Biochemist: An exposed phenylalanine stands out on our target, a UspA domain-containing protein from Manihot esculenta.

The target sequence is: MAEGNMEKKKVMVAVDESEFSHYALEWALDHLKDTLVNSDLVIFTVVPNTNFGYVYASSFGSAPPELIASMQDNQEKIAIALLEKAKSICAKHGIVAGTLKETGDPKEAICAAVEKHNIQLLVLGSHSRGAIQRAFLGSVSNYCVHNAKCPVLVVKKPA

The starting 88-residue minibinder is: SSRAEELKERAKAFLRFFESFGTDNPNFKLIKRIIKKLIKKLDPLDDSSSEEEIEPYSELLEMLKEMAKSIMELEEAAAAEEDADDHQ

Folding the sequences together gives this model.
Amino acid sequence: MAEGNMEKKKVMVAVDESEFSHYALEWALDHLKDTLVNSDLVIFTVVPNTNFGYVYASSFGSAPPELIASMQDNQEKIAIALLEKAKSICAKHGIVAGTLKETGDPKEAICAAVEKHNIQLLVLGSHSRGAIQRAFLGSVSNYCVHNAKCPVLVVKKPA
Amino acid sequence: SSRAEELKERAKAFLRFFESFGTDNPNFKLIKRIIKKLIKKLDPLDDSSSEEEIEPYSELLEMLKEMAKSIMELEEAAAAEEDADDHQ
């Protein structure tokens, strides 16, 4: 990295466990390499605030605090492993990426992170984990296209 | 068939899928335990059961399926990494 006298563009790639976000990352590394080499690249993921405790309590009357904590810890571990994998993929393309995670609702957390970190380009897959590909865009990508405060690149995985 | 019967079959199918895994992973053991508890709650439901009664169970099952999928993907990635370490 050159000595830090030059402001670089800030690019964020949002990832989850889905094949759609994985494809989007690989596509960006392959087709935007010159841009990304000259950018501050951050890989971003969201630790979902899934309301597991409330849904569990709706089914069983109460949710043991230890069970809720165990499920949240599992979600955290998944997010960390996902970021490490994405960073490794970037490194295989000769690109050093930072990582960032936030807890919350994916669509809102991504848009908030874009604003908070002054992201100048947001890259997403067209759909998220568990999505049915019949819809043109999943709920996260559709929300970000309408609400993010920067240009959004949605990479569609071929069928 | 009714929505209650459909949900019961989905939960039981999911449990059968889990019965084929080892039980050494504590997260799989936890999810499996919850699925069994859910199936017990579903057993008395029938066509007369309200949507409000069924919906929380359906939502919980979907959350458990998503969690299991994430864990399986991590397990597969870890296994592939060990195999790659053995190659030149």

How do they meet?

Structural biologist: That phenylalanine, target F60, forms a hydrophobic patch with target F52, V55 and Y56, met by binder helices 2 and 3. Helix 3 continues past target M71, N74 and I78. Every structure and binding outcome here comes from computational prediction, not measurement.

Biochemist: The first trial mutates the binder with Y57T, L60K and S70Q. Y57 touches target S59, L60 meets the patch, and S70 hydrogen-bonds to target E17 and R129. Is predicted affinity lower than at the start?

Structural biologist: Yes, far lower, and no reliable pose emerges. Burying lysine's charge in a hydrophobic patch is a plausible cause, though any of the three mutations could contribute.

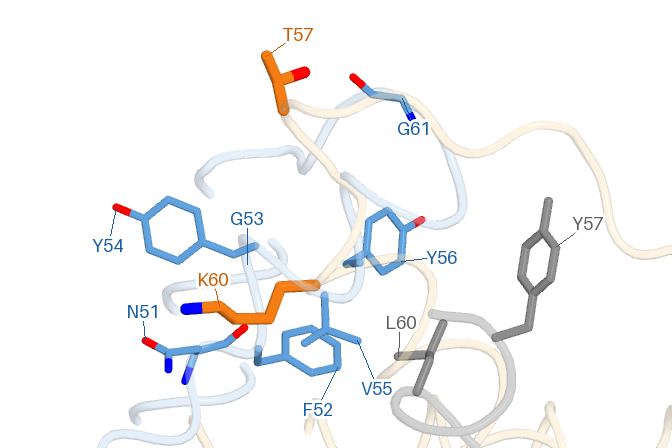
L60K and Y57T laid onto the earlier pose near target F52, V55 and Y56, with old side chains gray, new ones orange and target residues blue. The close-ups each come from a single predicted structure, whose polar contacts are dashed; the discussion ignores those that don't recur across predictions.

Biochemist: What is the expected outcome of Y57L with A77I? Binder Y57 rests on target S59, while A77 has no steady partner.

Structural biologist: Likely improved over the start, making this the best design so far. L57 keeps target S59, and I77 reaches target K85. The longer side chain may extend the interface, but neither mutation is tested alone.

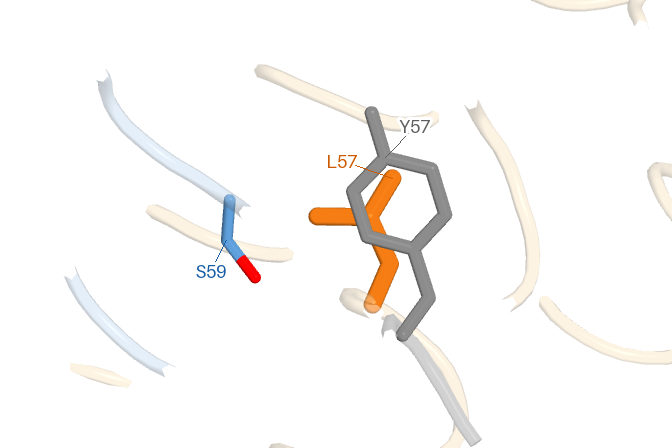
Y57L beside target S59.

Biochemist: Estimate the effect of L30W, P56F and S70K. L30 touches target L67, S70 and M71; P56 meets target S58 and S59; binder S70 bonds to target E17 and R129.

Structural biologist: They are predicted to impair binding, and no dependable pose remains to explain why. The rings may crowd their neighbours, or target R129 may repel the lysine.

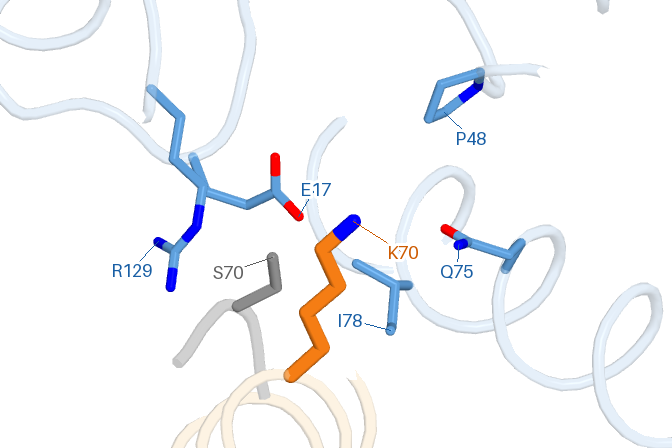
S70K among target E17, I78 and R129.

Biochemist: Next come K37R and L60I. K37 hydrogen-bonds to target Y56, and L60 covers target F52, V55 and F60. Does predicted affinity fall below the best design so far?

Structural biologist: No, it stays about the same, so neither is kept. In a shifted pose, R37 preserves the bond and I60 adds target Y56, while binder N27 trades target N74 for target S70. Both mutations conserve side-chain chemistry, which may explain the tie.

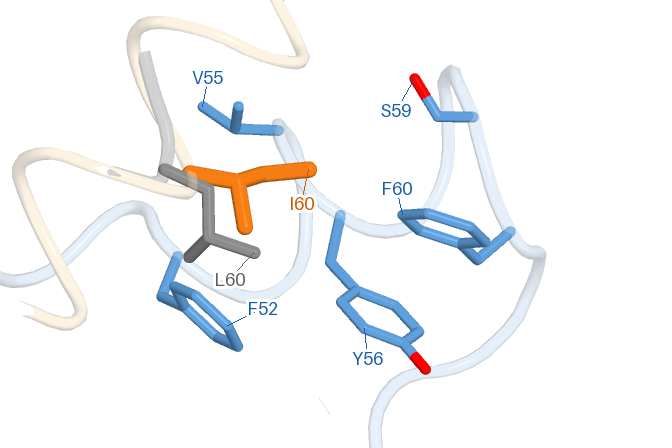
L60I against target F52, V55, Y56 and F60.

Biochemist: What do you expect from L74F, where the leucine lies against target I78 and L82?

Structural biologist: Comparable predicted binding, so leucine stays. The ring touches target A81 instead, apparently exchanging one hydrophobic contact surface for another.

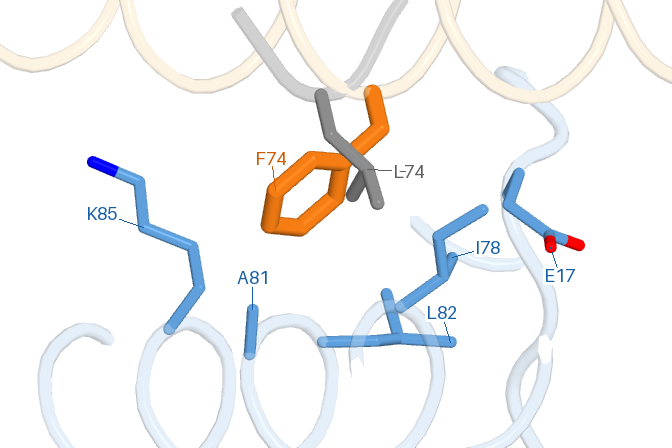
L74F near target I78, A81 and L82.

Biochemist: Binder M67 leans on target M71. Is M67Y expected to improve, impair or maintain binding?

Structural biologist: It is predicted to improve binding greatly, and is carried forward. Y67 contacts target L67, S70 and M71, hydrogen-bonding to that serine. The pose shifts: binder L57, L60 and L64 gain target F60, Y56 and F52 respectively, while N27 loses target N74 and L30 loses target M71. This mutation alone earns the credit, probably because a ring tipped with a hydroxyl suits a surface that is both greasy and polar.

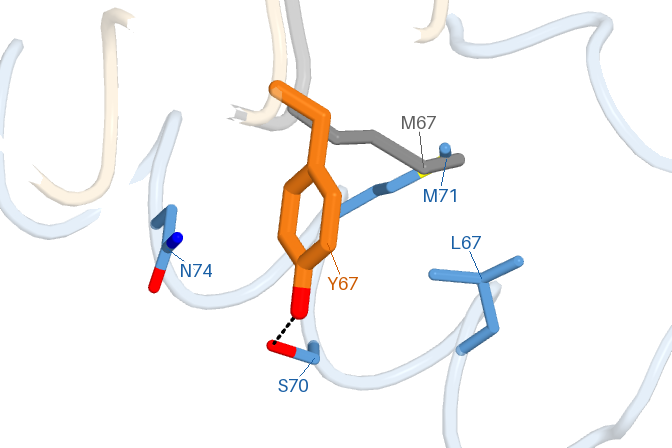
M67Y near target L67, S70 and M71, with the old binder laid onto the new pose.

Biochemist: Binder N27 now only grazes target S70. Is N27K predicted to lose affinity?

Structural biologist: No, it holds about the same and is set aside. The lysine merely brushes target S70 and N74, probably too lightly to matter.

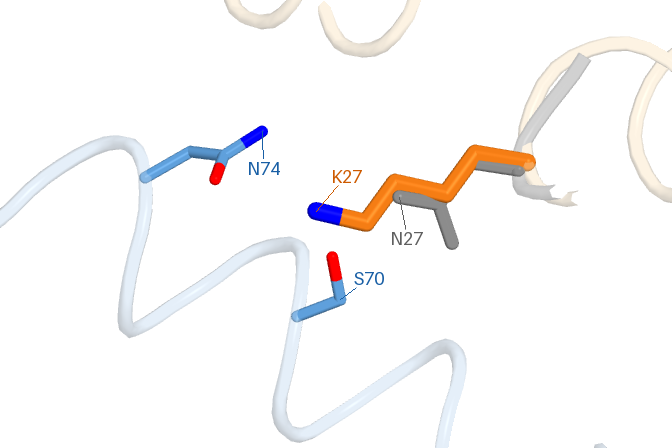
N27K near target S70 and N74.

Biochemist: What is the expected result of combining N27K, L60I and E73K? N27 skims target S70, L60 fills the patch, and E73 lies near target E17.

Structural biologist: Likely improved, and all three join the best design so far. K27 stays peripheral, I60 keeps the patch contacts, and K73 rests on target I78. Two like-charge pairings disappear: binder E73 with target E17, and binder K69 with target R129. Reduced repulsion is a reasonable inference, since the other mutations made little difference earlier, but E73K is never isolated.

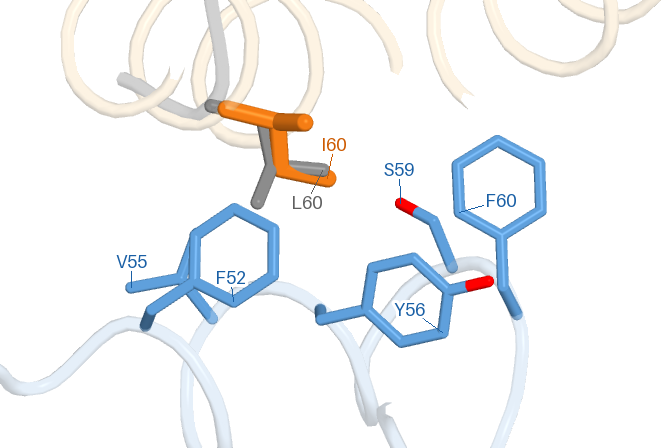
L60I among target F52, V55, Y56 and F60.

Biochemist: Estimate what I71T does, given that the isoleucine hardly reaches target N74.

Structural biologist: It is expected to maintain binding and is not adopted. T71 and binder K27 both hydrogen-bond to target N74, and K73 forms a salt bridge with target E17. Such polar pairs may only repay the cost of displacing water.

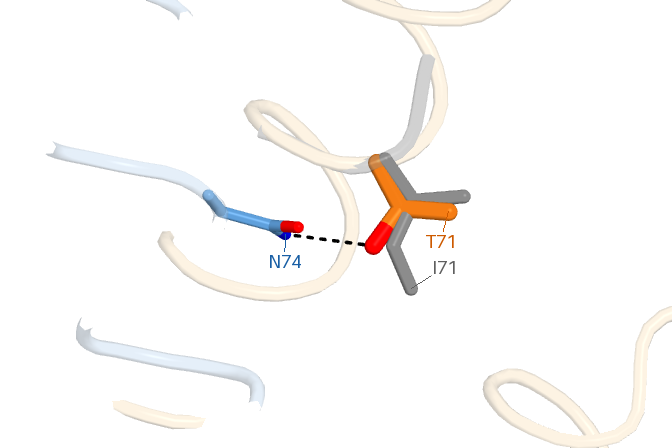
I71T beside target N74.

Biochemist: Do K29R and L74V lower predicted affinity? K29 has no stable contact, while L74 now lies along target N74, K77 and I78.

Structural biologist: No, it is about level, and the design stands. R29 remains unengaged. V74 loses target I78, but binder I77 picks it up, perhaps compensating.

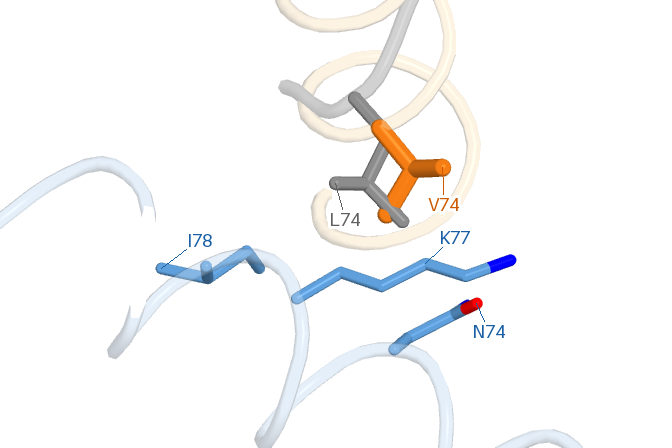
L74V beside target N74, K77 and I78.

Biochemist: What is the forecast for L30Y, K41P and I60V? L30 touches target L67, K41 touches target F60, and I60 spans the patch.

Structural biologist: Modelled binding is impaired. Y30 adds target P64, but P41 and V60 both lose target F60. Uncovering that ring may be costly, and proline could also distort helix 2.

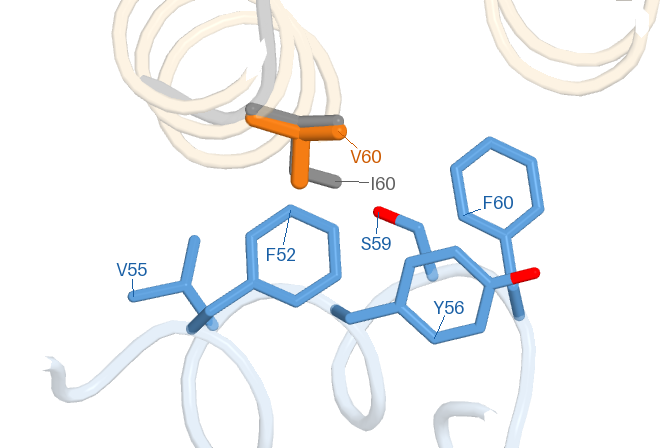
I60V near target F52, V55, Y56 and F60.

Biochemist: Binder E81 makes no lasting contact. How would you estimate E81R?

Structural biologist: It maintains predicted binding, so it is left out. R81 forms a salt bridge with target E84, but at the edge of an interface, water probably screens much of that attraction.

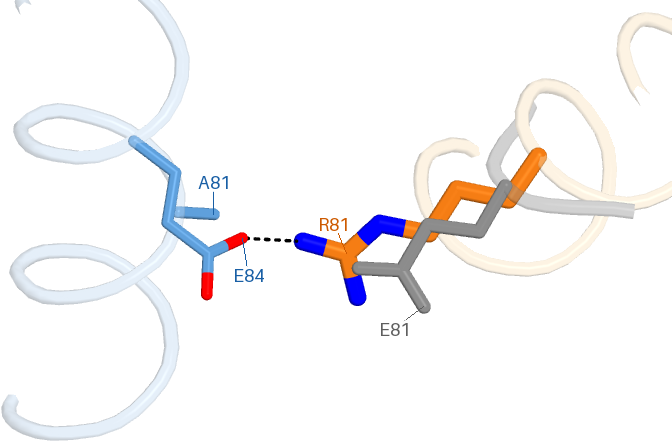
E81R near target A81 and E84.

Biochemist: Take K27Y, M63F and L74Y. K27 brushes target S70 and N74, M63 contacts target N51, F52 and V55, and L74 meets target N74, K77 and I78. Is less affinity predicted?

Structural biologist: Yes, far less. Y27 settles on target S70 and F63 keeps methionine's partners, while Y74 loses target N74 and binder K73 loses target I78. These modest changes don't explain so large a drop, though three added rings may fit poorly.

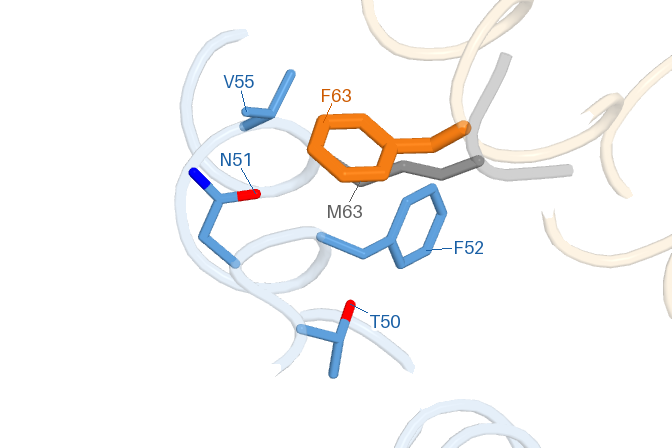
M63F against target N51, F52 and V55.

Biochemist: What should we expect of K37L, P56H and I60Y? K37 bonds to target Y56, P56 skims target V55, S58 and S59, and I60 occupies the patch.

Structural biologist: Binding is expected to be impaired. H56 bonds to the backbone of target Y56, but L37 cannot replace lysine's hydrogen bond. Y60 leaves target F52 and Y56 for target S62 and A63, and binder L30, I34 and L64 lose their earlier partners. The tyrosine may be too bulky to sit where isoleucine does.

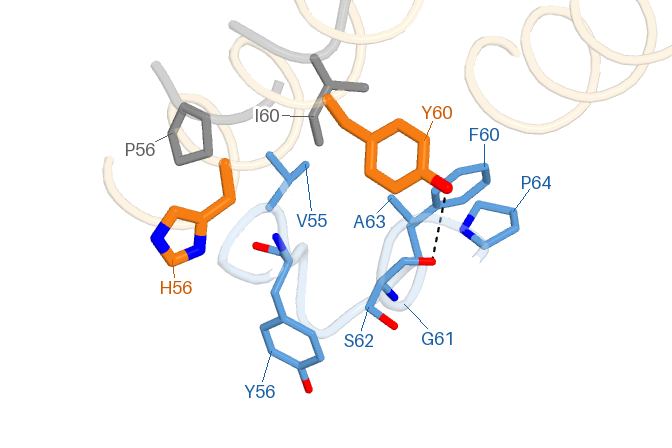
I60Y and P56H near target Y56, F60, S62 and A63.

Biochemist: Give me an estimate for K27E, L30A and L74H. K27 is near target S70 and N74, L30 rests on target L67, and L74 on target N74, K77 and I78.

Structural biologist: They are predicted to impair binding severely. E27 only grazes target S70, neither A30 nor H74 holds a steady contact, and binder K73 and I77 lose target I78 and A81. Removing a hydrophobic leucine from each helix probably loosens both.

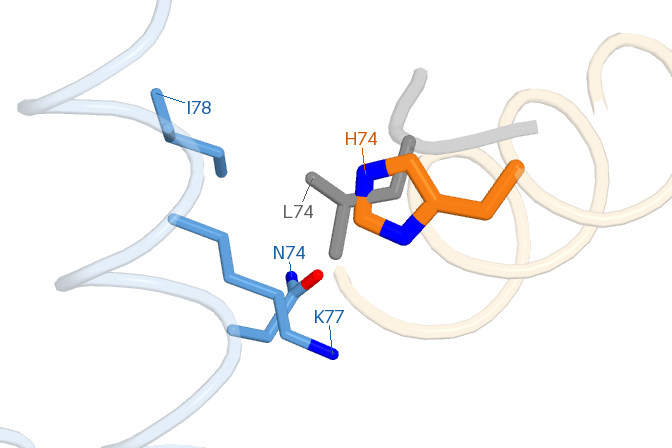
L74H near target N74, K77 and I78.

Biochemist: With L38M, K41Y and I60W, all the old residues touch target F60, and I60 covers the rest of the patch too. Does modelled affinity decline?

Structural biologist: Yes, sharply. All three still meet target F60, and Y41 bonds to target S59. But W60 abandons target F52 and Y56 for target S62, A63 and L67, while binder I34 and K37 lose their hold on target Y56. As with tyrosine, a large ring at binder position 60 seems to displace its neighbours, although it again comes with other mutations.

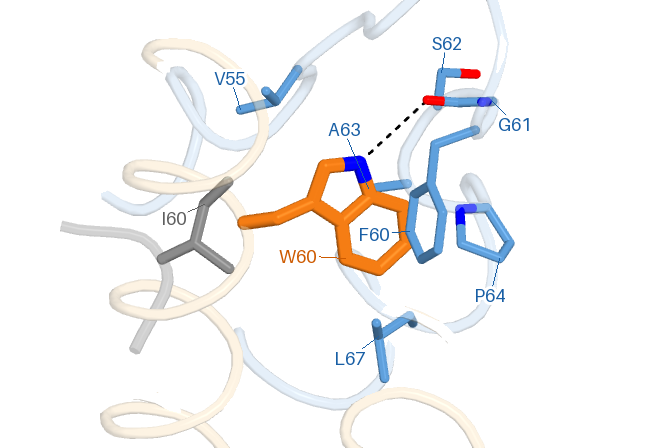
I60W among target V55, F60, S62, A63 and L67.

Biochemist: What is expected from K37Y, L74T and I77K? K37 engages target Y56 and F60, L74 meets target N74, K77 and I78, and binder I77 touches target A81.

Structural biologist: Much weaker predicted binding than the best design so far. Y37 keeps target F60 without the bond to target Y56, and binder T74 and K77 have no steady partners. Losing that bond and the hydrophobic contacts along helix 3 could both contribute.

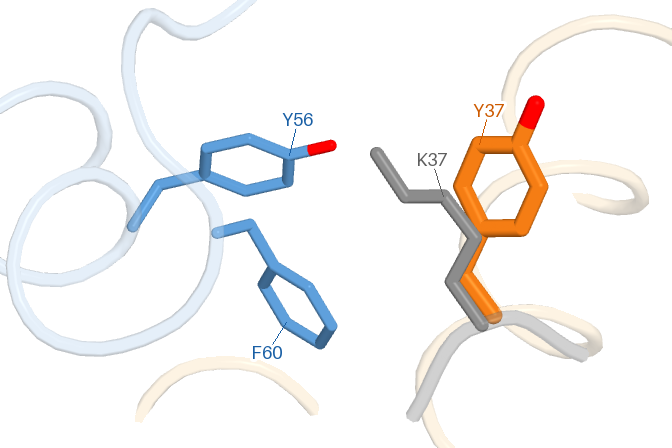
K37Y beside target Y56 and F60.

Biochemist: Which design comes out best overall?

Structural biologist: The one from the eighth trial, predicted to bind far better than the start. It carries N27K, Y57L, L60I, M67Y, E73K and A77I.

Its sequence is: SSRAEELKERAKAFLRFFESFGTDNPKFKLIKRIIKKLIKKLDPLDDSSSEEEIEPLSEILEMLKEYAKSIMKLEEIAAAEEDADDHQ

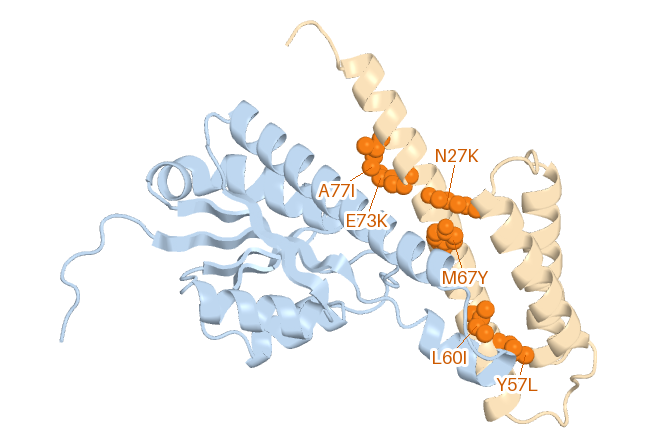
The final complex, with the target pale blue, the binder pale orange and side chains that differ from the start as orange spheres.

Biochemist: So what does this target want from a binder?

Structural biologist: The predictions most clearly favor tyrosine at binder position 67, against target L67, S70 and M71. They also favor leucine or isoleucine at binder position 60, in the patch of target F52, V55, Y56 and F60. Binder I34, L38, K41, L57, M63 and L64 surround that patch, with K37 bonding to target Y56 and L30 covering target L67. Along helix 3, binder E66 pairs with target R129, and the favored design has a small serine at 70, lysine rather than glutamate at 73, and hydrophobic side chains at 74 and 77.

The cautions are less certain because they come from combined mutations. On the binder, the predictions disfavor charge or large rings at 60, proline at 41, long polar residues at 70, polar ones at 74, and giving up L30 or the hydrogen bond from 37. Extra polar contacts at the rim bring little predicted gain by themselves.